# Mutations in a minibinder against a GyrI-like domain-containing protein

The target is a GyrI-like domain-containing protein from Hyphomicrobiales.

Target sequence: MQPPPTLPNPLPAPPAQQQTGAPNPNATLAGKPGDPSDVDEVALTARPVLTLPGQSSWDQGFQRLAESINLLRAEATKAGLKIAGRPLALFVETDDNGFKFEAMLPVDRAPDAAASGALANGVRAGLSPSGRSLRFVHTAPYDDIDSTYETITAYLEAKNIVVKDAFLEEYVGELKDPGDPNLEINVYVQPK

Starting binder sequence: DEELERALEVLRVKIFAYFYIVGKYWSKGNYEMYYKAKRELEELKREYDRVEREYERRRRERRR

Predicted starting complex, target first:
Amino acid sequence: MQPPPTLPNPLPAPPAQQQTGAPNPNATLAGKPGDPSDVDEVALTARPVLTLPGQSSWDQGFQRLAESINLLRAEATKAGLKIAGRPLALFVETDDNGFKFEAMLPVDRAPDAAASGALANGVRAGLSPSGRSLRFVHTAPYDDIDSTYETITAYLEAKNIVVKDAFLEEYVGELKDPGDPNLEINVYVQPK
Amino acid sequence: DEELERALEVLRVKIFAYFYIVGKYWSKGNYEMYYKAKRELEELKREYDRVEREYERRRRERRR
């Protein structure tokens, strides 16, 4: 019995990745890698996102954020949307009991009526934050994110900068393990 | 009043950080560090309240 013929290597597919608008699920809002030793001023451009409001106690934050992001991924797939950037969390209110946030997932397009109608579980279409921002880079375990917020405090005092109330986190790395020493998170604050 | 606004925003960021620190030590069972962080958090909240009252007082006087 003869082995089946081996096909020659196929010609490369047309470079669809060179077309404008191809989604990049690893894209960040600033577009450039961050440097943990520097604070960058960047201009953020609003991106279409799926959003999910949530809240968490302080001791459950990592798990709640990771769960919210995973739900956003599932809803994007269900609605036929492609992921077009790293997930985000906008922290909007805090108190002794915890925090409120908007989890966000960039997608390739604003959903039409049919895609919006497929969204469930509190997920809605929206836009990512935009405008002049300062980026602080955290490259350390999630459990150490408080050190980055202390750095932000010192920077704002030194520069006499007043910022808007909300803090934006961008999860460049995956939220799989709060102790992952290689986790990269961008933290953005916006001057008033 | 920009000075007071800056102070409030710095305190908000510090309070946010200490909420996180308090929660972290509680979940890890490090109660010594939990109580130390909780004490610092309460001091920051008192300072925030003092600065906020002064900020609102100045705003009311300017509107009059």

Every structure and binding outcome here comes from computation, not measurement.

## V10H

True or false: the V10H mutant is predicted to bind less tightly than the starting sequence?

False; predicted binding is roughly equal. Val10, in the binder's first helix, rests against the target's Glu157. Histidine also reaches target Leu156, while binder Lys28 loses its salt bridge to target Asp143. Only improvements are carried forward, so the parent sequence, the best design so far, is unchanged.

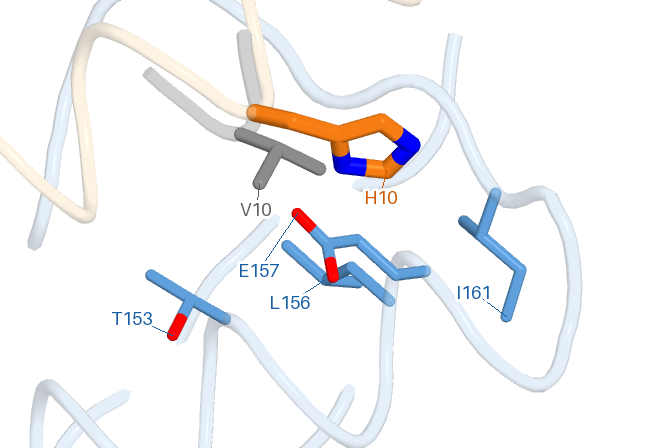
V10H beside target Thr153, Leu156, Glu157 and Ile161, with the old side chain gray, the new one orange and target residues blue. Throughout, dashed lines are the polar contacts of just the one model drawn; a bond that most other predictions lack is treated as absent in the text.

## R12A

After R12A, how well is the binder expected to bind?

Probably about as well as before. Binder Arg12 forms a salt bridge with target Asp165 and a hydrogen bond to its backbone, whereas alanine only grazes it. The binder shifts, giving up some contacts but bringing its Val13, Tyr20 and Ile21 against target Val163, Phe91 and Tyr149, respectively, which may compensate.

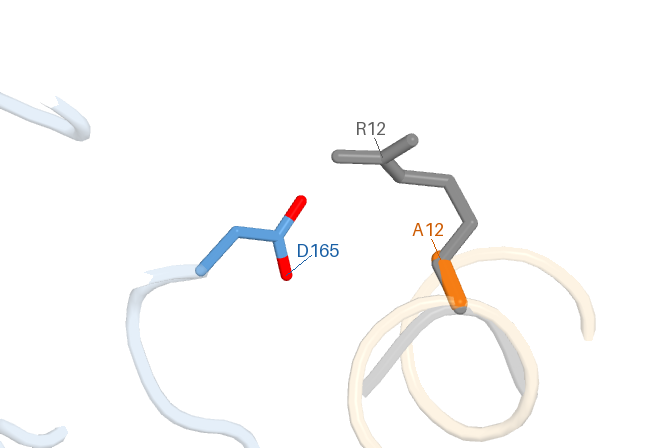
R12A beside target Asp165, with the old binder laid onto the new pose.

## F16R

Is predicted binding impaired by F16R?

Yes, it is impaired. Phe16, in the binder's first helix, nestles among target Trp58, Phe91, Thr94, Tyr149 and Phe167. The mutant cannot be placed reliably, so its contacts are unknown, but a charge probably suits this largely aromatic pocket poorly.

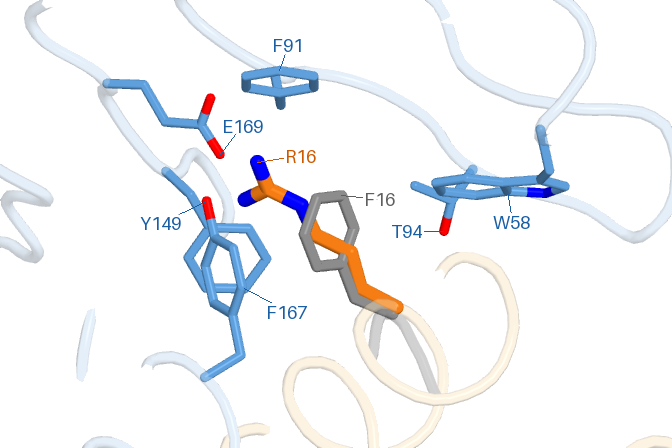
F16R laid onto the earlier pose, among target Trp58, Phe91, Tyr149 and Phe167.

## E9S

Is the E9S mutant predicted to be an improvement on the parent sequence?

Yes, a large one. Glu9, in the binder's first helix, holds a negative charge close to the target's negative Asp165. Serine removes that charge and hydrogen-bonds to the backbone of target Val163. Both changes plausibly help, and this mutant becomes the parent sequence.

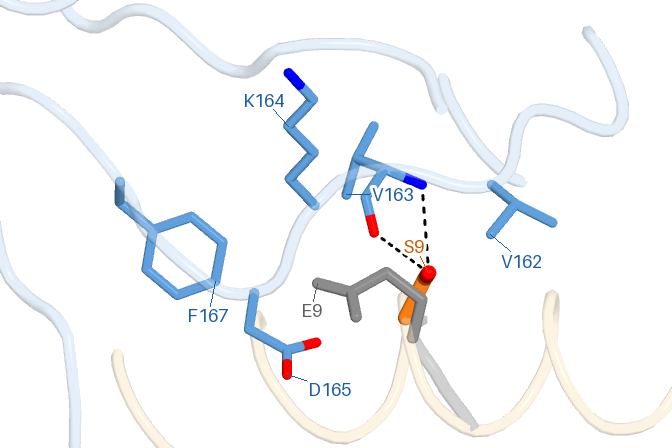
E9S beside target Val162, Val163 and Asp165.

## K38R

Relative to the parent sequence, is K38R modelled as a tighter or a looser binder?

Neither; predicted affinity is about the same. Position 38 lies in the binder's second helix, where neither lysine nor arginine keeps a lasting contact with the target. Lys38 stays.

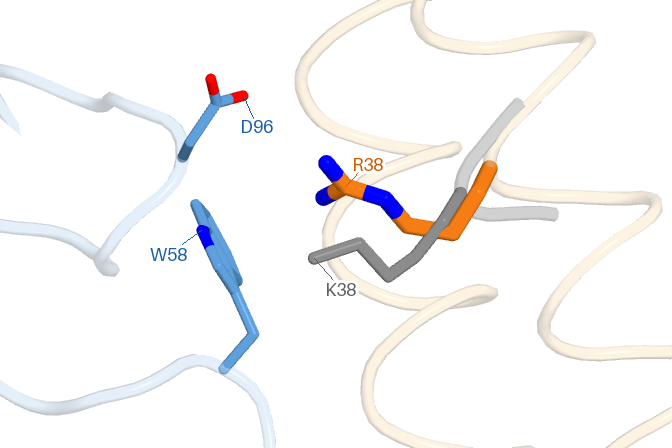
K38R, shown with target Trp58 and Asp96.

## K24N

Which is expected to bind more tightly, the K24N mutant or the parent sequence?

The parent sequence. Lys24, late in the binder's first helix, lies against target Asp143 and forms a salt bridge with target Asp146. The shorter, neutral asparagine still touches Asp143 but loses the bridge and gains nothing in exchange, which probably explains the decline.

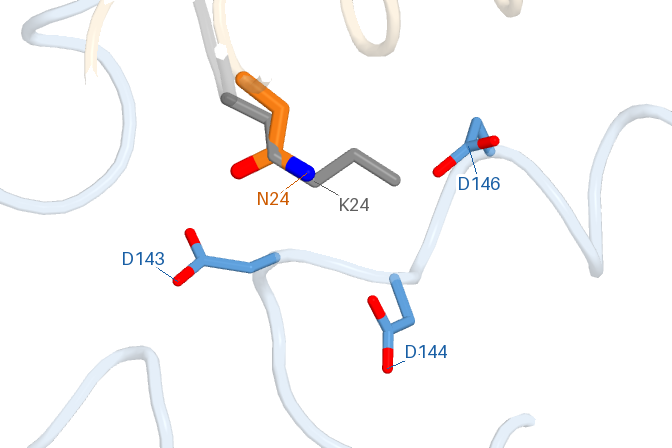
K24N beside target Asp143, Asp144 and Asp146.

## V10L

True or false: the V10L mutant has a lower computed affinity than the parent sequence?

False; the two are roughly level. Leucine keeps valine's contact with target Glu157 and extends to target Thr153 and Leu156. Extra packing here appears to be worth little, and the binder keeps Val10.

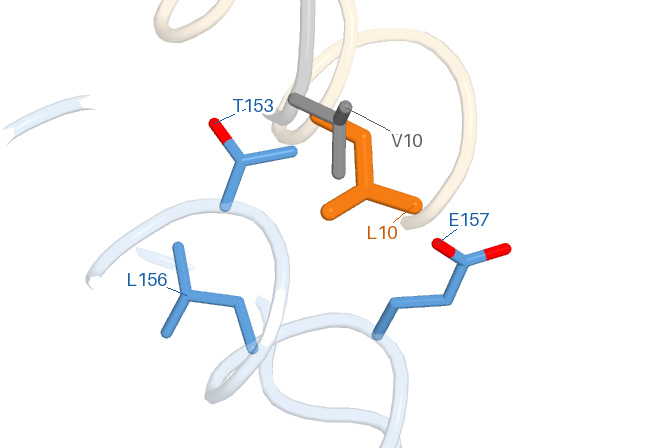
V10L beside target Thr153, Leu156 and Glu157.

## I21R

With I21R, how well is the binder predicted to hold the target?

Probably better than before. Ile21, in the binder's first helix, sets a nonpolar side chain against target Asp146. Arginine keeps that contact and forms salt bridges with Asp146 and Glu150 on the target's helix, while binder Tyr20 also meets Asp146. Matching this acidic surface is the likely benefit, and I21R joins E9S in the parent sequence.

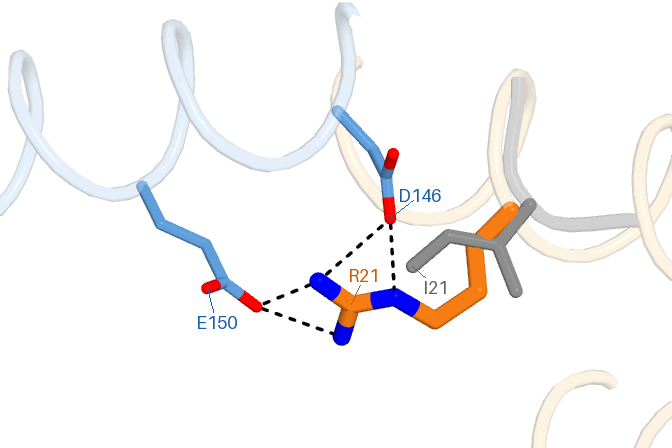
I21R beside target Asp146 and Glu150.

## R21E

Does R21E impair modelled binding?

Yes, it does. Glutamate still touches target Asp146, but the salt bridges to Asp146 and Glu150 give way to like charges at close range. This supports the idea that charge matters at binder position 21, and arginine is retained.

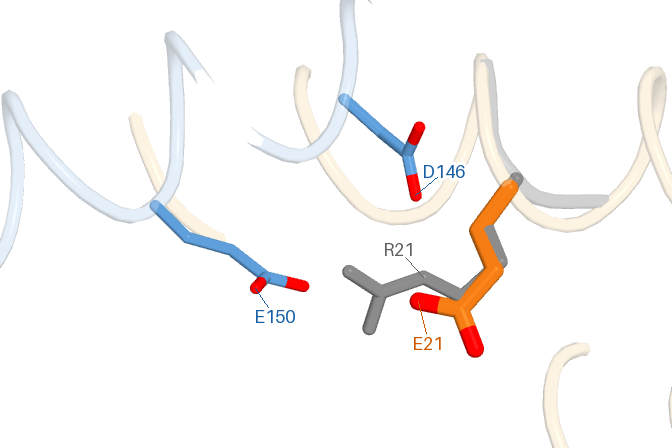
R21E beside target Asp146 and Glu150.

## F16M+F19Y

Do the predictions rate F16M+F19Y as an improvement on the parent sequence?

Yes, an improvement. At binder position 16, flexible, nonpolar methionine keeps target Phe91, Tyr149 and Phe167, gains Trp58, and lets go of Thr94 and Phe99. A helical turn away, binder Phe19 touches target Trp58, Thr94 and Phe99. Tyrosine trades Phe99 for the target's loop residues Asp95 and Asp96, hydrogen-bonding to both the side chain and backbone of Asp96.

Its hydroxyl seems well suited to that polar loop, but neither mutation is tested alone, so neither can take the credit. Both enter the parent sequence.

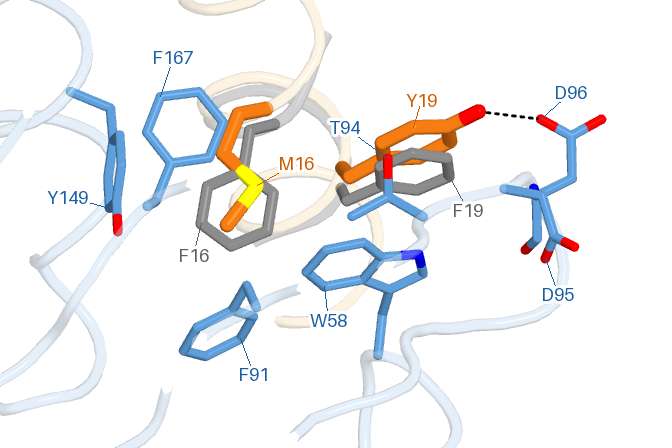
F16M+F19Y among target Trp58, Phe91, Asp96, Tyr149 and Phe167.

## K24H

Is the K24H mutant expected to bind more tightly or more loosely than the parent sequence?

Neither; expected affinity is comparable. Histidine loses lysine's salt bridge to target Asp146, but stays against target Asp143, hydrogen-bonds to its backbone and reaches neighboring Tyr142. These additions, which asparagine lacks, may make up for the bridge. The binder keeps Lys24.

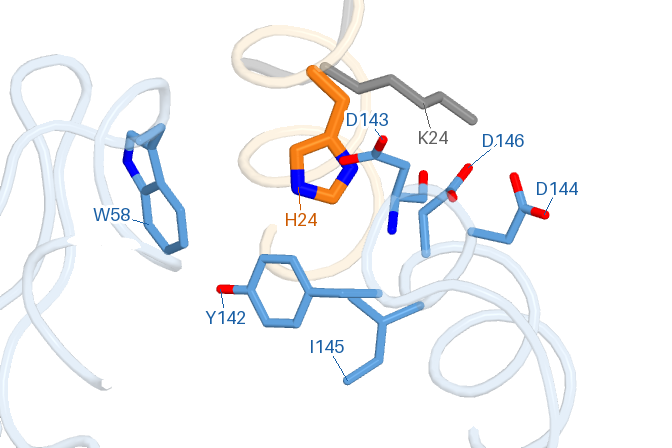
K24H beside target Tyr142, Asp143 and Asp146.

## K24H+W26R

Between K24H+W26R and the parent sequence, which is the tighter predicted binder?

Neither; they look equivalent. Binder His24 again lacks the bridge to target Asp146 and here hydrogen-bonds to target Asp143. Binder Trp26 leans on the target's loop residue Asp59, and arginine adds a salt bridge to it. Elsewhere, binder Arg21 and Lys28 lose some packing. Gains and losses may cancel, and neither mutation is kept.

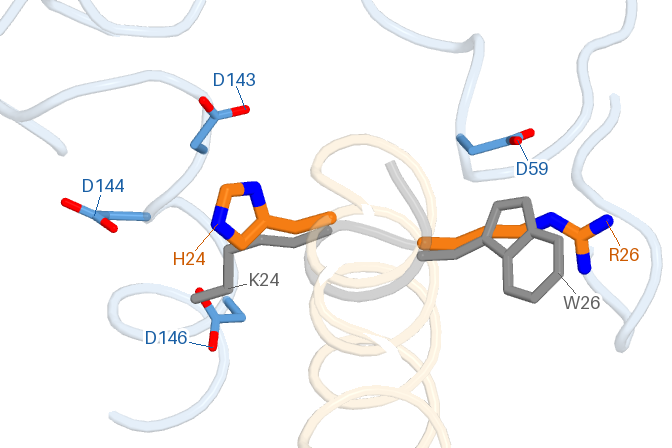
K24H+W26R with target Asp59, Asp143 and Asp146.

## M16K+K24R

True or false: M16K+K24R is predicted to bind less tightly than the parent sequence?

True, and by a wide margin. Unlike methionine, binder Lys16 misses target Trp58 and Phe91, retaining only Tyr149 and Phe167. Binder Arg24 preserves the bridge to target Asp146 and adds a hydrogen bond to the backbone of target Asp143. A charge in the aromatic pocket is the likelier cause, given F16R, though this pair alone cannot establish that.

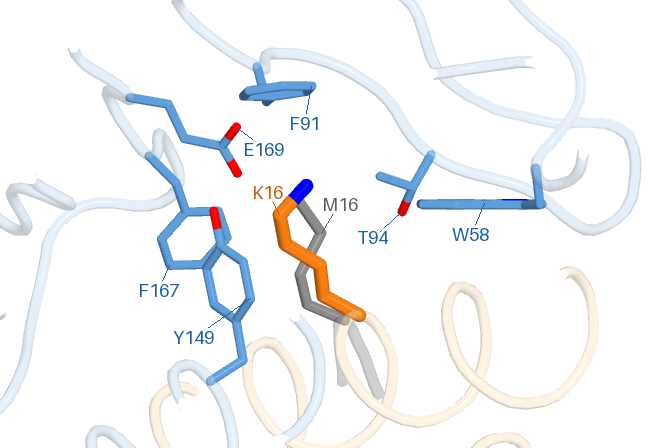
M16K among target Trp58, Phe91, Tyr149 and Phe167.

## A17R+Y20F

After A17R+Y20F, how well does the modelled binder bind?

Probably less well than before. Binder Ala17 sits against target Tyr149 and Glu150; arginine adds a salt bridge with Glu150 and reaches target Asp146. At binder position 20, phenylalanine gains target Phe91 and Phe99 but loses Trp58 and tyrosine's hydrogen bond to target Glu169. Binder Met16 also parts from Trp58. The missing hydroxyl, the added bulk at position 17, or both could be responsible, and the pair is dropped.

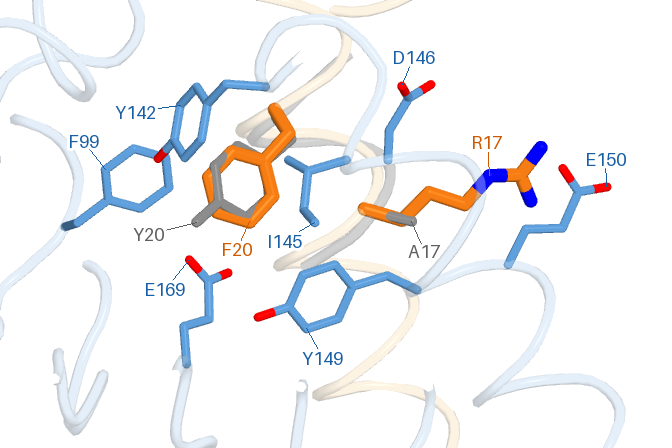
A17R+Y20F with target Asp146, Tyr149, Glu150 and Glu169.

## Y20W

Is computed binding weakened by Y20W?

No, it is preserved. Tryptophan loses the hydrogen bond to target Glu169 and the contact with Asp146, but its larger ring system keeps target Trp58, Ile145 and Tyr149 and adds Gly61, Phe91, Phe99 and Tyr142. Broader packing may offset the lost bond. The binder keeps Tyr20.

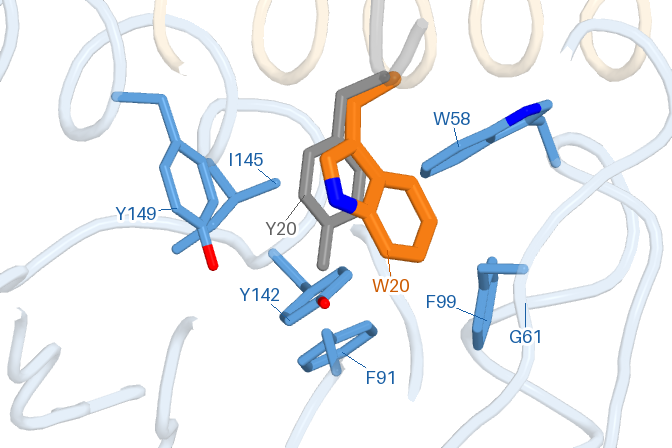
Y20W among target Trp58, Phe91, Phe99, Tyr142 and Tyr149.

## V10R

Would V10R be expected to improve on the parent sequence?

No, the two are roughly equal. Valine and arginine both touch target Leu156 and Glu157, and arginine forms no salt bridge there. Binder Lys14 and Lys24 gain hydrogen bonds to no evident benefit, so Val10 remains.

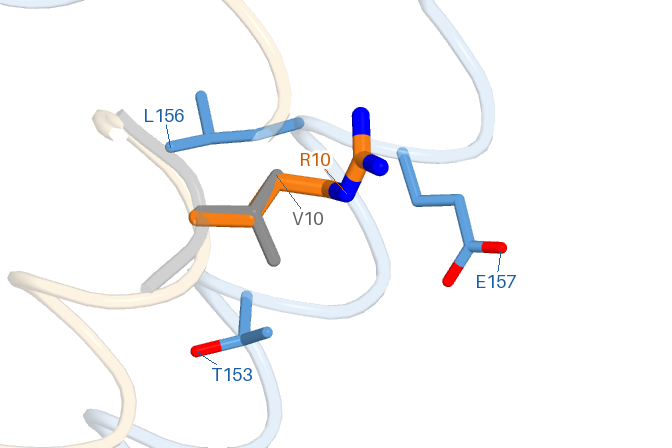
V10R beside target Thr153, Leu156 and Glu157.

## K24R

Does K24R alone make a tighter or a looser predicted binder than the parent sequence?

Neither; computed affinity is much the same, so lysine stays. Arginine maintains the bridge to target Asp146 and adds a hydrogen bond to the backbone of target Asp143. Elsewhere, binder Lys28 gains a salt bridge to Asp143, while binder Glu5 loses its own to target Lys192. This neutral result points to M16K as the damaging half of M16K+K24R.

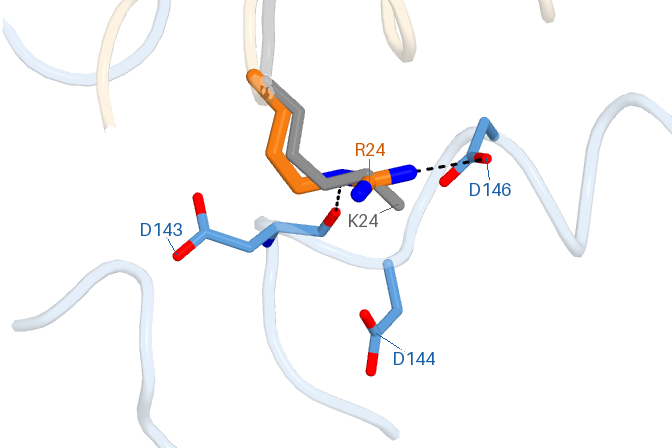
K24R beside target Asp143, Asp144 and Asp146.

## E9S+F16M+F19Y+I21R

Which design ranks best overall?

The binder carrying E9S+F16M+F19Y+I21R does. It is predicted to bind far better than the starting sequence, and its interface is modelled with confidence.

Final binder sequence: DEELERALSVLRVKIMAYYYRVGKYWSKGNYEMYYKAKRELEELKREYDRVEREYERRRRERRR

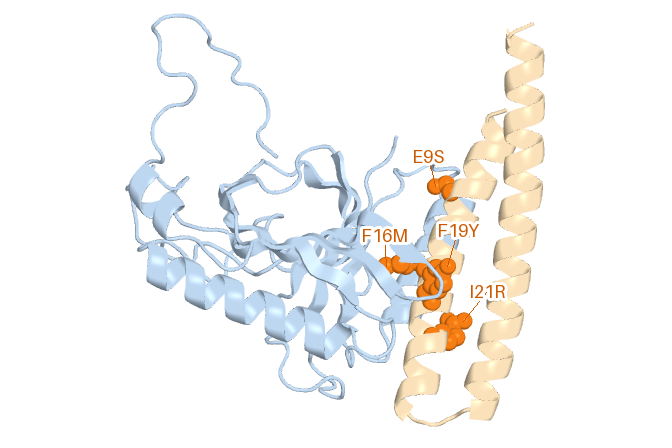
The final complex, with the target pale blue, the binder pale orange and the side chains changed by E9S+F16M+F19Y+I21R as orange spheres.

What does this target want from a binder?

The predictions favor an interface carried by the binder's first helix, with uncharged side chains facing the target's aromatic pocket. Met16 with Tyr19 is the best pairing tried, the tyrosine hydrogen-bonding to target Asp96. Binder position 20 suits tyrosine, which bonds to target Glu169, or the broader tryptophan.

Around that core, they favor a small, neutral hydrogen-bonding residue such as serine at binder position 9, and arginine at 21 facing target Asp146 and Glu150. Binder position 24 accepts lysine, arginine or histidine, each making a salt bridge or hydrogen bond with the acidic patch. The substitutions tried at 10, 12 and 38 matter little.

The predictions disfavor a positive charge at binder position 16, glutamate at 9 or 21, asparagine at 24, and the combination A17R+Y20F.